# Reshaping a nanobody against a pancreatic secretory trypsin inhibitor-like protein

A phenylalanine projected from the target's helix, offering a broad hydrophobic surface amid polar neighbours. The target was a pancreatic secretory trypsin inhibitor-like protein from Archosauria, and the binder was a nanobody. All structures and binding outcomes here came from computational prediction, and none was measured experimentally.

Target sequence: MKATVLFLLLSLALCCYQGNAETGGAAGRGTEATCGNYNLRKGCTKIFDPICGTDNLLYGNECLLCFQNLQRNTNVRIKNRGMC

Starting nanobody: QVQLVESGGGLVQPGGSLRLSCAASGFTVSENTMNWYRQVPGQGLEWVTSIFVGDITFYADSVKGRFTVSRDNPKSTVSLQMNSLKPEDTGVYYCMANVQGPYAGSHWGQGTQVTVSS

Co-folded model of the target and the binder:
């Protein structure tokens, strides 16, 4: 087997592995909430759209997570959408 | 240990009122976010209301104007006043606390049944 073929196969495997790690890494650290879309001084959206924060706390929607961050001066991110 | 116990549920006719109570222990109610959720038959669990530090409140659209959340910090209780009840409000109501510190987490009570029916 030629060394160039082995090198190409190893490079492809590493590329796919790194891609998977990057996706897993983003999911592992959570996703930044889009808090700039909310006017927290005028209130939050009034729908149920559950968010599990990286603090492992359940929020009724993204706006409520954003309000908690504002009130406590924290940067809790979205661990997953849905229930914890 | 964090403990939440709901009470005040029952059977009521449409248009009626109920007041739910949540007795909390093991944490400081005034320093943590308190919530009401409900399990509605056929629809799963849904958020009803949240009360944040400083008594800043938020309500789901389906209950705004009819429900009022409040808390009595010296008594470590959270209340949900439910007025103008509809059959769609039928469900098991859960108190939930988002607790910070040594017992951090979302802590749930066992629930209290509310039935709105003729």
């Amino acid at each position: 087997m030629k060394a160039t073929v082995l090198f190409l196969l190893l490079s492809l495997a590493l590329c796919c592995y790194q891609g998977n790690a990057e996706t897993g890494g983003a999911a592992g650290r959570g996703t930044e909430a889009t808090c700039g879309n909310y006017n927290l001084r005028k209130g939050c959206t009034k729908i149920f759209d559950p968010i599990c924060g990286t603090d492992n706390l359940l929020y009724g929607n993204e706006c409520l997570l954003c309000f908690q961050n504002l009130q406590r001066n924290t940067n809790v991110r979205i661990k997953n959408r849905g229930m914890c | 240990q964090v403990q939440l116990v709901e009470s005040g549920g029952g059977l009521v006719q449409p248009g009626g009122s109920l007041r739910l109570s949540c007795a909390a222990s093991g944490f400081t109610v005034s320093e943590n976010t308190m919530n009401w959720y409900r399990q509605v038959p056929g629809q799963g669990l849904e958020w009803v209301t949240s009360i944040f530090v400083g008594d800043i409140t938020f309500y789901a659209d389906s209950v705004k104007g009819r429900f009022t959340v409040s808390r009595d910090n010296p008594k470590s209780t959270v209340s949900l006043q439910m007025n103008s009840l509809k059959p769609e409000d039928t469900g098991v109501y859960y108190c939930m606390a988002n607790v910070q510190g040594p017992y951090a987490g979302s802590h749930w009570g066992q629930g209290t049944q509310v039935t709105v029916s003729s």

Numbering ran sequentially along each chain, following no antibody scheme. The phenylalanine, target F67, shared its helix with L64, Q68, Q71 and R72, which faced mainly CDR1 and CDR2. CDR3 lay along the target's L57–L58 strand, while the framework covered target K46 and F48. A script chose the changes, always making them on the best design so far, the incumbent.

## F52->W/Y59->I

F52->W/Y59->I gave a much poorer predicted binder. In CDR2, tryptophan kept phenylalanine's contacts with target F67 and Q68 but lost L64, perhaps because the larger ring fitted less well. Isoleucine gave up a marginal contact with target K46, and framework contacts rearranged.

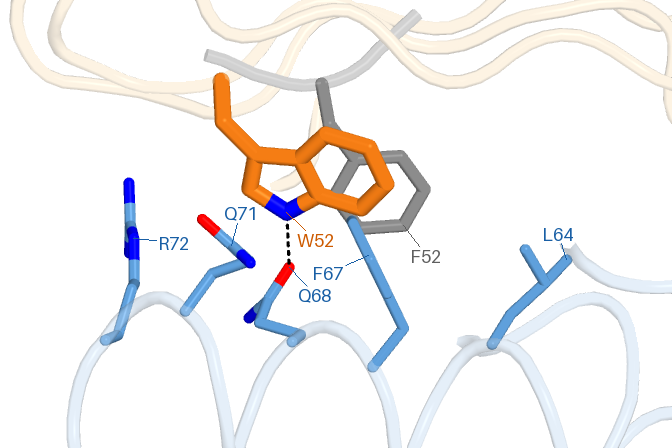
F52->W beside target L64, F67 and Q68, with the old side chain gray, the new one orange and target residues blue. Here and below, any dashes link polar atoms that lie close in one sampled model; the text counts only contacts that most of the models share.

## T33->F/F52->N

T33->F/F52->N was predicted to be very harmful. The nanobody could no longer be placed reliably. Phenylalanine could not replace the hydrogen bond from CDR1's T33 to target Q68, and asparagine removed a ring from the helix face; either might have mattered.

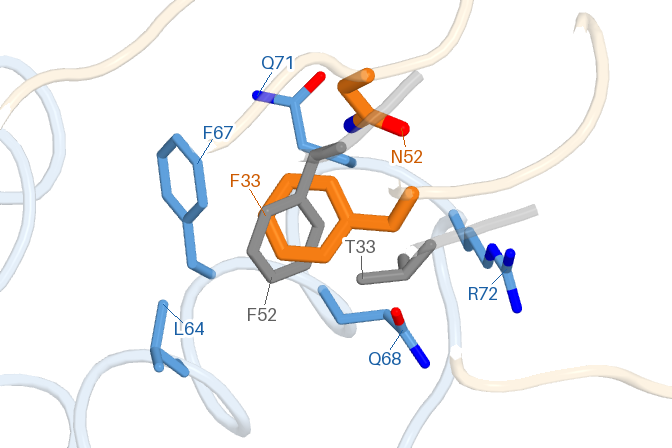
T33->F/F52->N near target L64, F67 and Q68.

## Q100->R/Y103->R

Q100->R/Y103->R, both in CDR3, made a better predicted binder and became the incumbent. R100 still lay against target R72, despite their like charges, while position 103 remained unengaged. The pose shifted, but the framework rearranged just as in the first variant, so the contacts did not explain the gain.

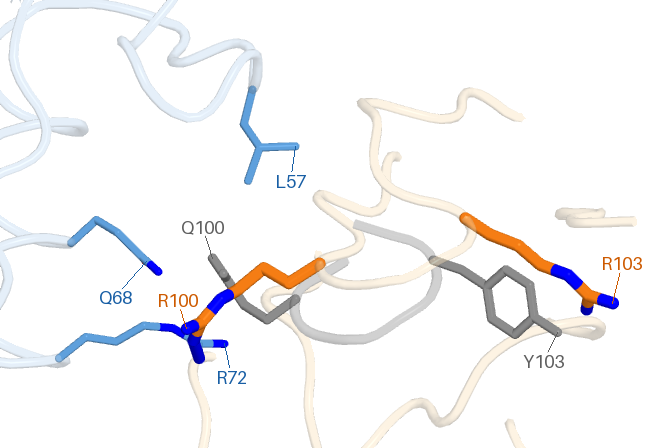
Q100->R/Y103->R with target L57, Q68 and R72.

## N32->W/G105->N

With N32->W/G105->N, predicted binding fell sharply. No trustworthy pose emerged. N32 in CDR1 had only grazed target R72, and G105 in CDR3 had skimmed target N56 and L57, so disturbed loop shape seemed likelier than lost contacts.

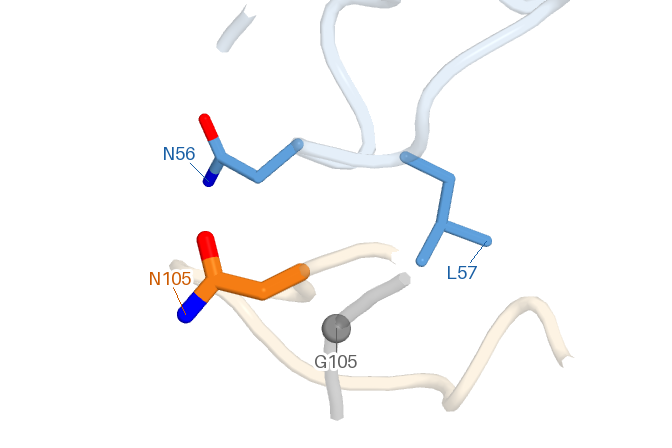
G105->N near target N56 and L57, overlaid on the earlier pose.

## F58->A/P102->E

F58->A/P102->E was predicted to be helpful and was carried forward. Trimming the CDR2 ring gave up target G43 and C44 but kept F67, suggesting that bulk was dispensable there. Position 102 in CDR3 made no steady contact before or after, leaving the gain unexplained.

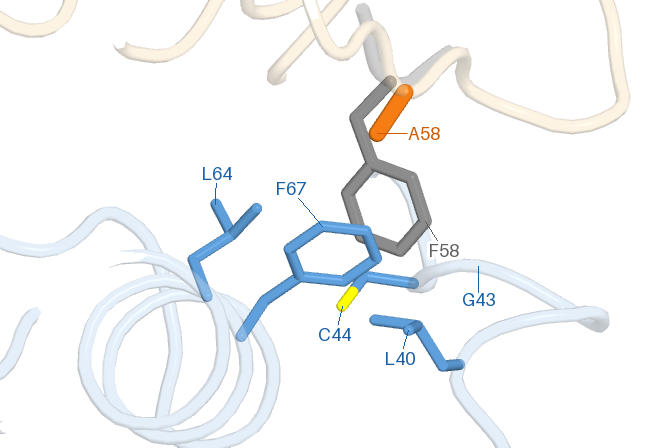
F58->A beside target G43, C44 and F67.

## A58->S/S106->R

A58->S/S106->R was a far poorer predicted binder. Its placement was uncertain. Serine brought polarity next to target F67, while arginine removed the small CDR3 residue that had hydrogen-bonded to the backbone of target L58, possibly crowding the strand.

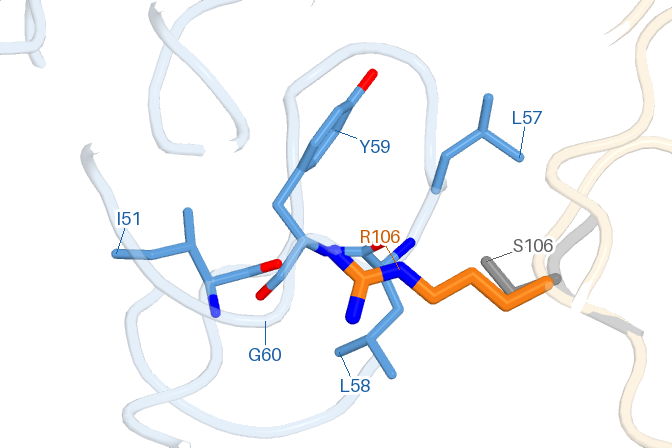
S106->R near target L57, L58 and Y59, overlaid on the earlier pose.

## N98->R/S106->Y

N98->R/S106->Y was predicted to do severe harm. The model found no convincing complex. Both original CDR3 residues had hydrogen-bonded to target L58's backbone, with N98 also touching target L57. Such bonds depend on precise reach, which the larger replacements probably disrupted.

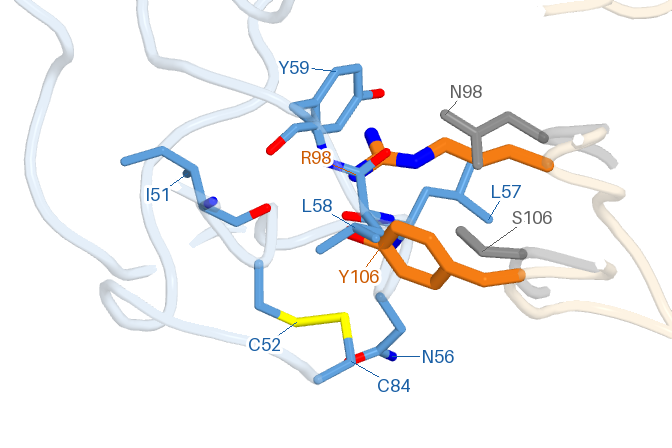
N98->R/S106->Y along target L57, L58 and Y59, overlaid on the earlier pose.

## F52->Y/G54->E

F52->Y/G54->E yielded a better predicted binder, the next incumbent. Tyrosine stayed against target F67 and Q68, though it lost Q71, and its hydroxyl may have suited the partly polar surroundings. E54, also in CDR2, found no steady partner, so no new contact accounted for the improvement.

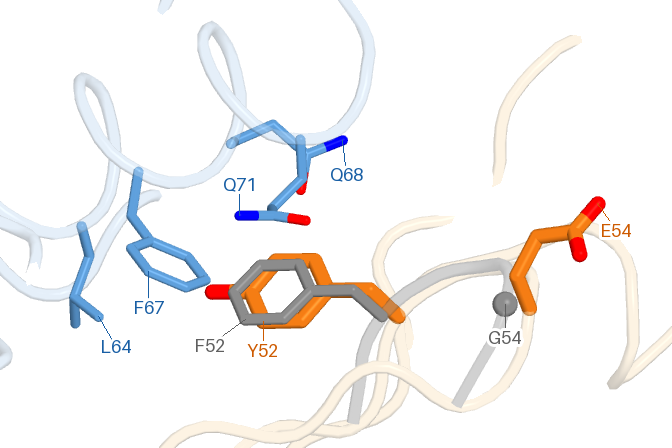
F52->Y/G54->E near target F67, Q68 and Q71.

## N32->G/N98->D

N32->G/N98->D was predicted to be strongly harmful. The binding mode became indeterminate. Aspartate matches asparagine in size but cannot donate a side-chain hydrogen bond, which the backbone of target L58 may have required. Glycine, replacing a residue that brushed target R72, could also have loosened CDR1.

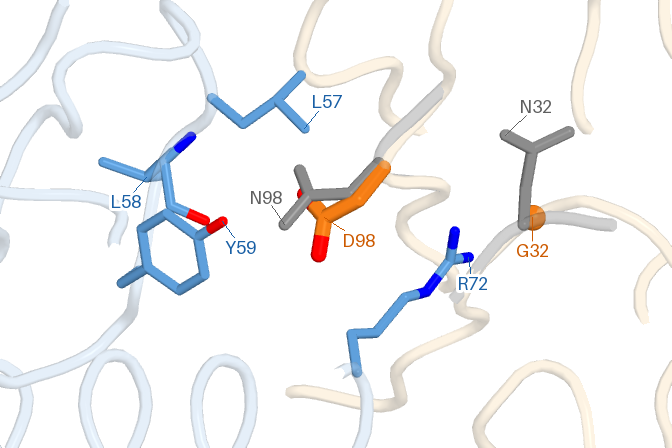
N32->G/N98->D with target L57, L58 and R72, overlaid on the earlier pose.

## T33->I/V53->F

T33->I/V53->F produced a much poorer predicted binder. No dependable pose remained. Isoleucine kept threonine's branching but lacked its hydroxyl for bonding to target Q68. The ring at CDR2 position 53, where valine had just reached target R72, could not be judged separately.

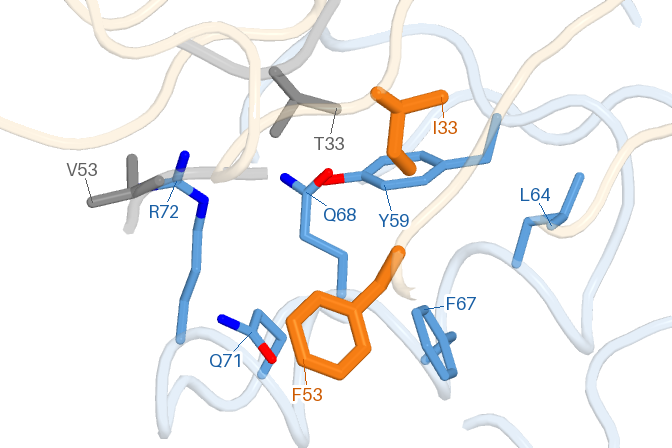
T33->I/V53->F beside target Q68, Q71 and R72.

## I56->R/R100->P

I56->R/R100->P proved very harmful in the prediction. Docking became unreliable. I56 in CDR2 had rested against target Q71, and arginine there added positive charge near target R72. Proline removed the side chain lying against that same R72 and may have constrained CDR3.

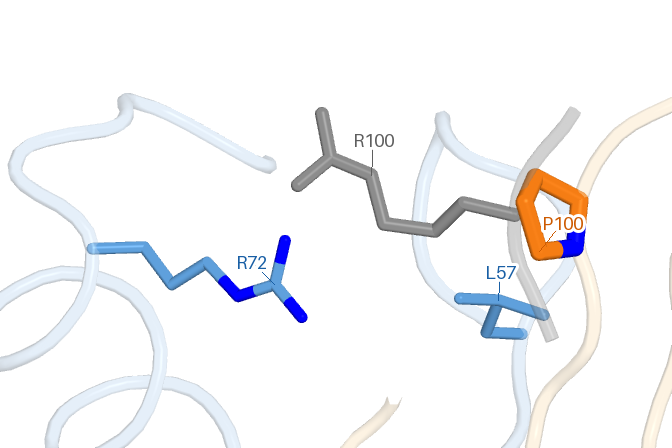
R100->P near target L57 and R72, overlaid on the earlier pose.

## Y52->F/V99->K

Y52->F/V99->K was a poorer predicted binder. Phenylalanine retained target F67 and Q68, and lysine in CDR3 skimmed target L57 as valine had. The contacts therefore did not reveal whether the missing hydroxyl or the added charge was responsible.

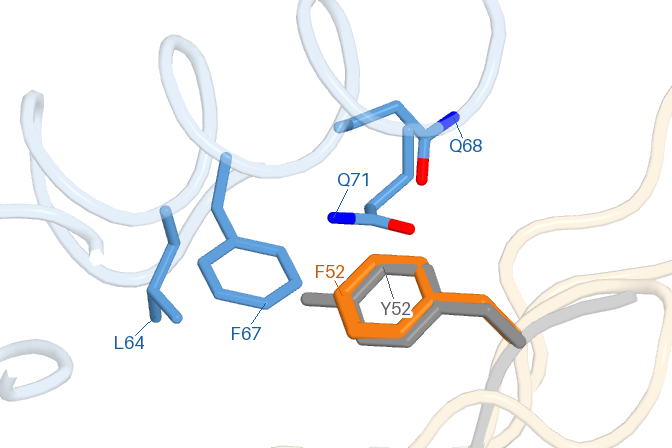
Y52->F beside target F67 and Q68.

## Y52->G/S106->N

Y52->G/S106->N was predicted to be highly harmful. The complex could not be modelled with confidence. Glycine removed the side chain covering target F67 and Q68, while asparagine, though able to hydrogen-bond, may have been too long to replace serine at target L58.

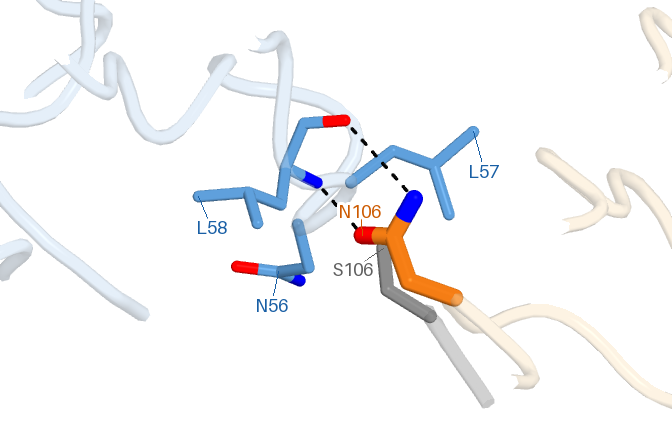
S106->N near target N56, L57 and L58.

## Y52->V/V53->A

Y52->V/V53->A was predicted to be harmless, ranking about level with the incumbent, which stayed. Valine kept target F67 and exchanged Q68 for R72, adding a backbone hydrogen bond there. A53 lost touch with the target, but binder I56 reached target F67 and W47 reached target T45, perhaps compensating for the missing ring.

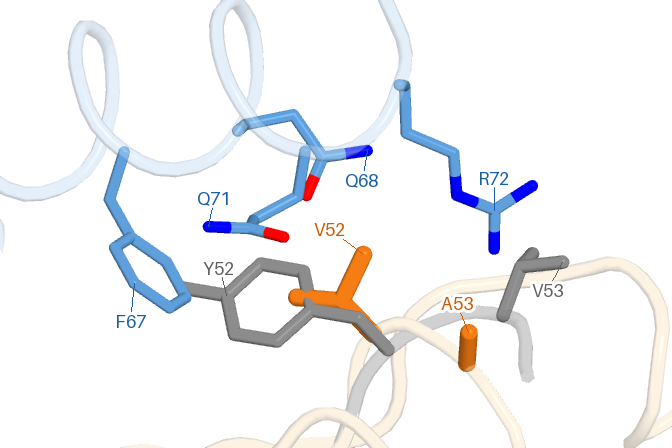
Y52->V/V53->A near target F67, Q68 and R72, with the old binder overlaid on the new pose.

## T33->S/Y52->F

T33->S/Y52->F made a poorer predicted binder. Serine lost the hydrogen bond to target Q68 despite having a hydroxyl, hinting that threonine's methyl helped orient it. Phenylalanine kept the ring's contacts, although its missing hydroxyl could also have contributed.

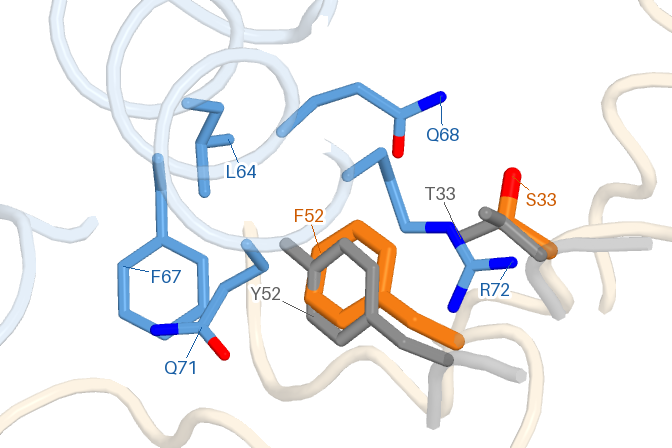
T33->S/Y52->F beside target F67 and Q68.

## V53->L/N98->R/G105->N

V53->L/N98->R/G105->N was predicted to be severely harmful. No credible placement was found. Leucine enlarged a residue at the fringe of target R72, and both CDR3 changes had appeared in earlier losses. Disruption of N98's bond to target L58 was a plausible but unisolated cause.

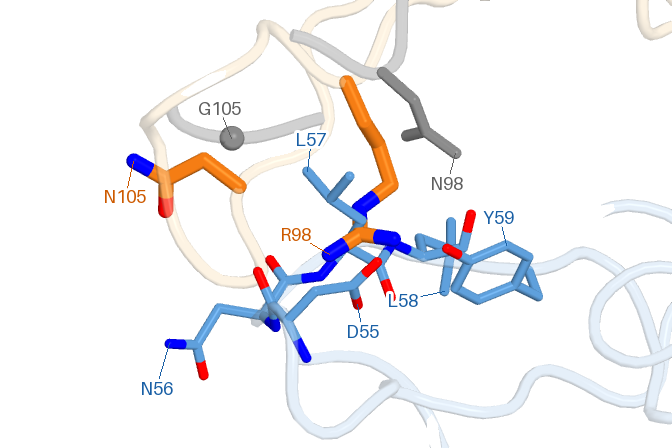
N98->R/G105->N along target N56, L57 and L58, overlaid on the earlier pose.

## E31->G/V53->W/G105->R

E31->G/V53->W/G105->R gave a better predicted binder and replaced the incumbent. CDR1 position 31 lost its backbone hydrogen bond to target R72, but W53 formed one and spread across target Q68, R72 and T74. Binder Y52 now touched that arginine, E54 made a salt bridge with it, and R100 no longer held its charge close by. R105 only skimmed target N56 and L57. Enclosing the arginine with rings and an acid probably helped, although no change was tested alone.

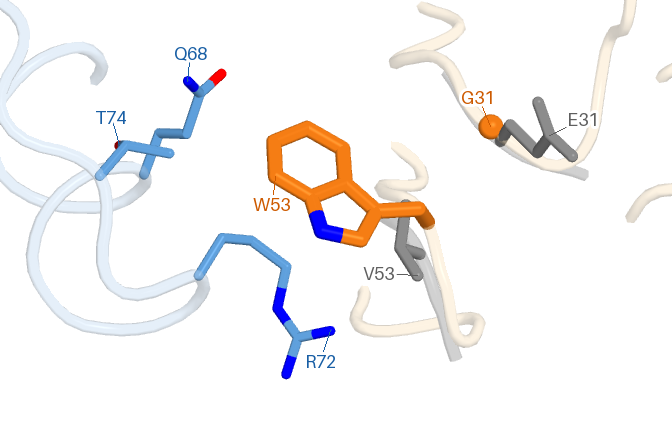
E31->G/V53->W beside target Q68, R72 and T74.

## E54->H/Y59->I/V99->I

E54->H/Y59->I/V99->I was a far poorer predicted binder. Its pose was unresolved. Histidine removed the negative charge paired with target R72, the most evident loss. Y59 and V99 had only brushed target C44 and L57, respectively, though Y59->I had also featured in an earlier large decline.

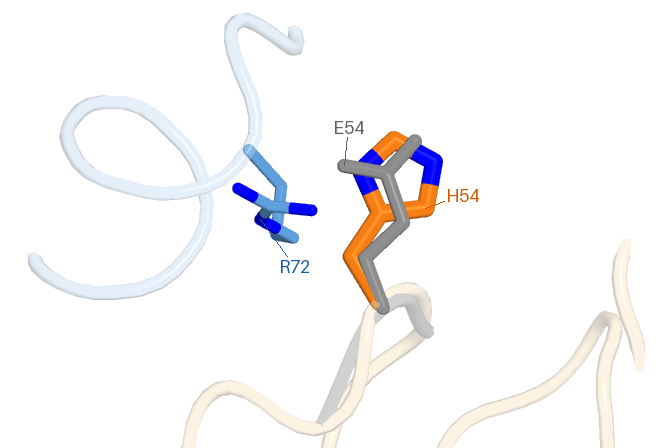
E54->H near target R72, overlaid on the earlier pose.

## Y52->F/N98->Q

Y52->F/N98->Q was predicted to be very harmful. Glutamine preserved the contacts with target L57 and L58, but the pose shifted. F52 lost target R72, W53 lost its hydrogen bond to R72 and its contact with target T74, and E54's salt bridge broke. Either the longer amide or the missing hydroxyl might have displaced CDR2.

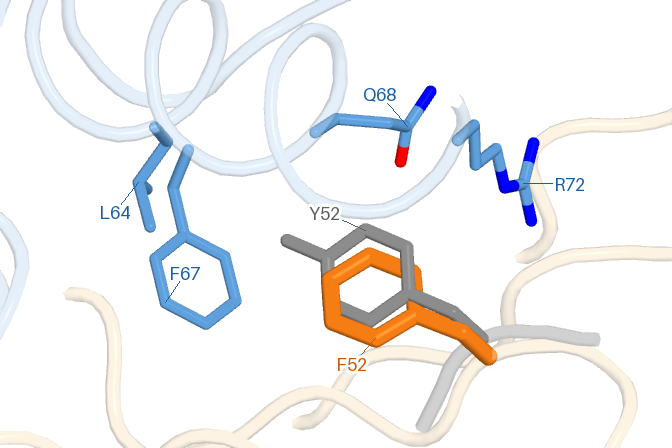
Y52->F with target F67, Q68 and R72.

## The overall best

The best design carried E31->G/F52->Y/V53->W/G54->E/F58->A/Q100->R/P102->E/Y103->R/G105->R. It was a far better predicted binder than the start, with a confidently modelled interface.

Final nanobody: QVQLVESGGGLVQPGGSLRLSCAASGFTVSGNTMNWYRQVPGQGLEWVTSIYWEDITAYADSVKGRFTVSRDNPKSTVSLQMNSLKPEDTGVYYCMANVRGERARSHWGQGTQVTVSS

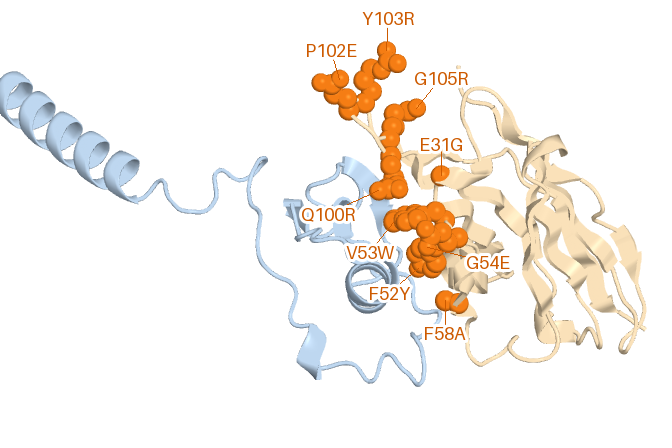
The final complex, with the target pale blue, the binder pale orange and side chains differing from the start as orange spheres.

## What this target wants

Because changes always came in groups, individual preferences remained inferences. At the helix, the predictions favored surrounding target R72 with Y52, W53 and an acidic E54, while I56 and a small A58 helped cover target F67. Every return to phenylalanine at 52 accompanied a decline, although valine was tolerated alongside A53.

At the strand, they favored short polar side chains, N98 and S106, bonded to target L58's backbone, with M96 and W108 against that leucine. The framework completed the interface, with Y37 and L45 on target F48, and E46 and W47 engaging target K46.

The predictions argued against enlarging or charging binder positions 98 and 106, removing the acid at 54, or replacing N32, T33 or Y59, even though those three made no steady contact in the final model.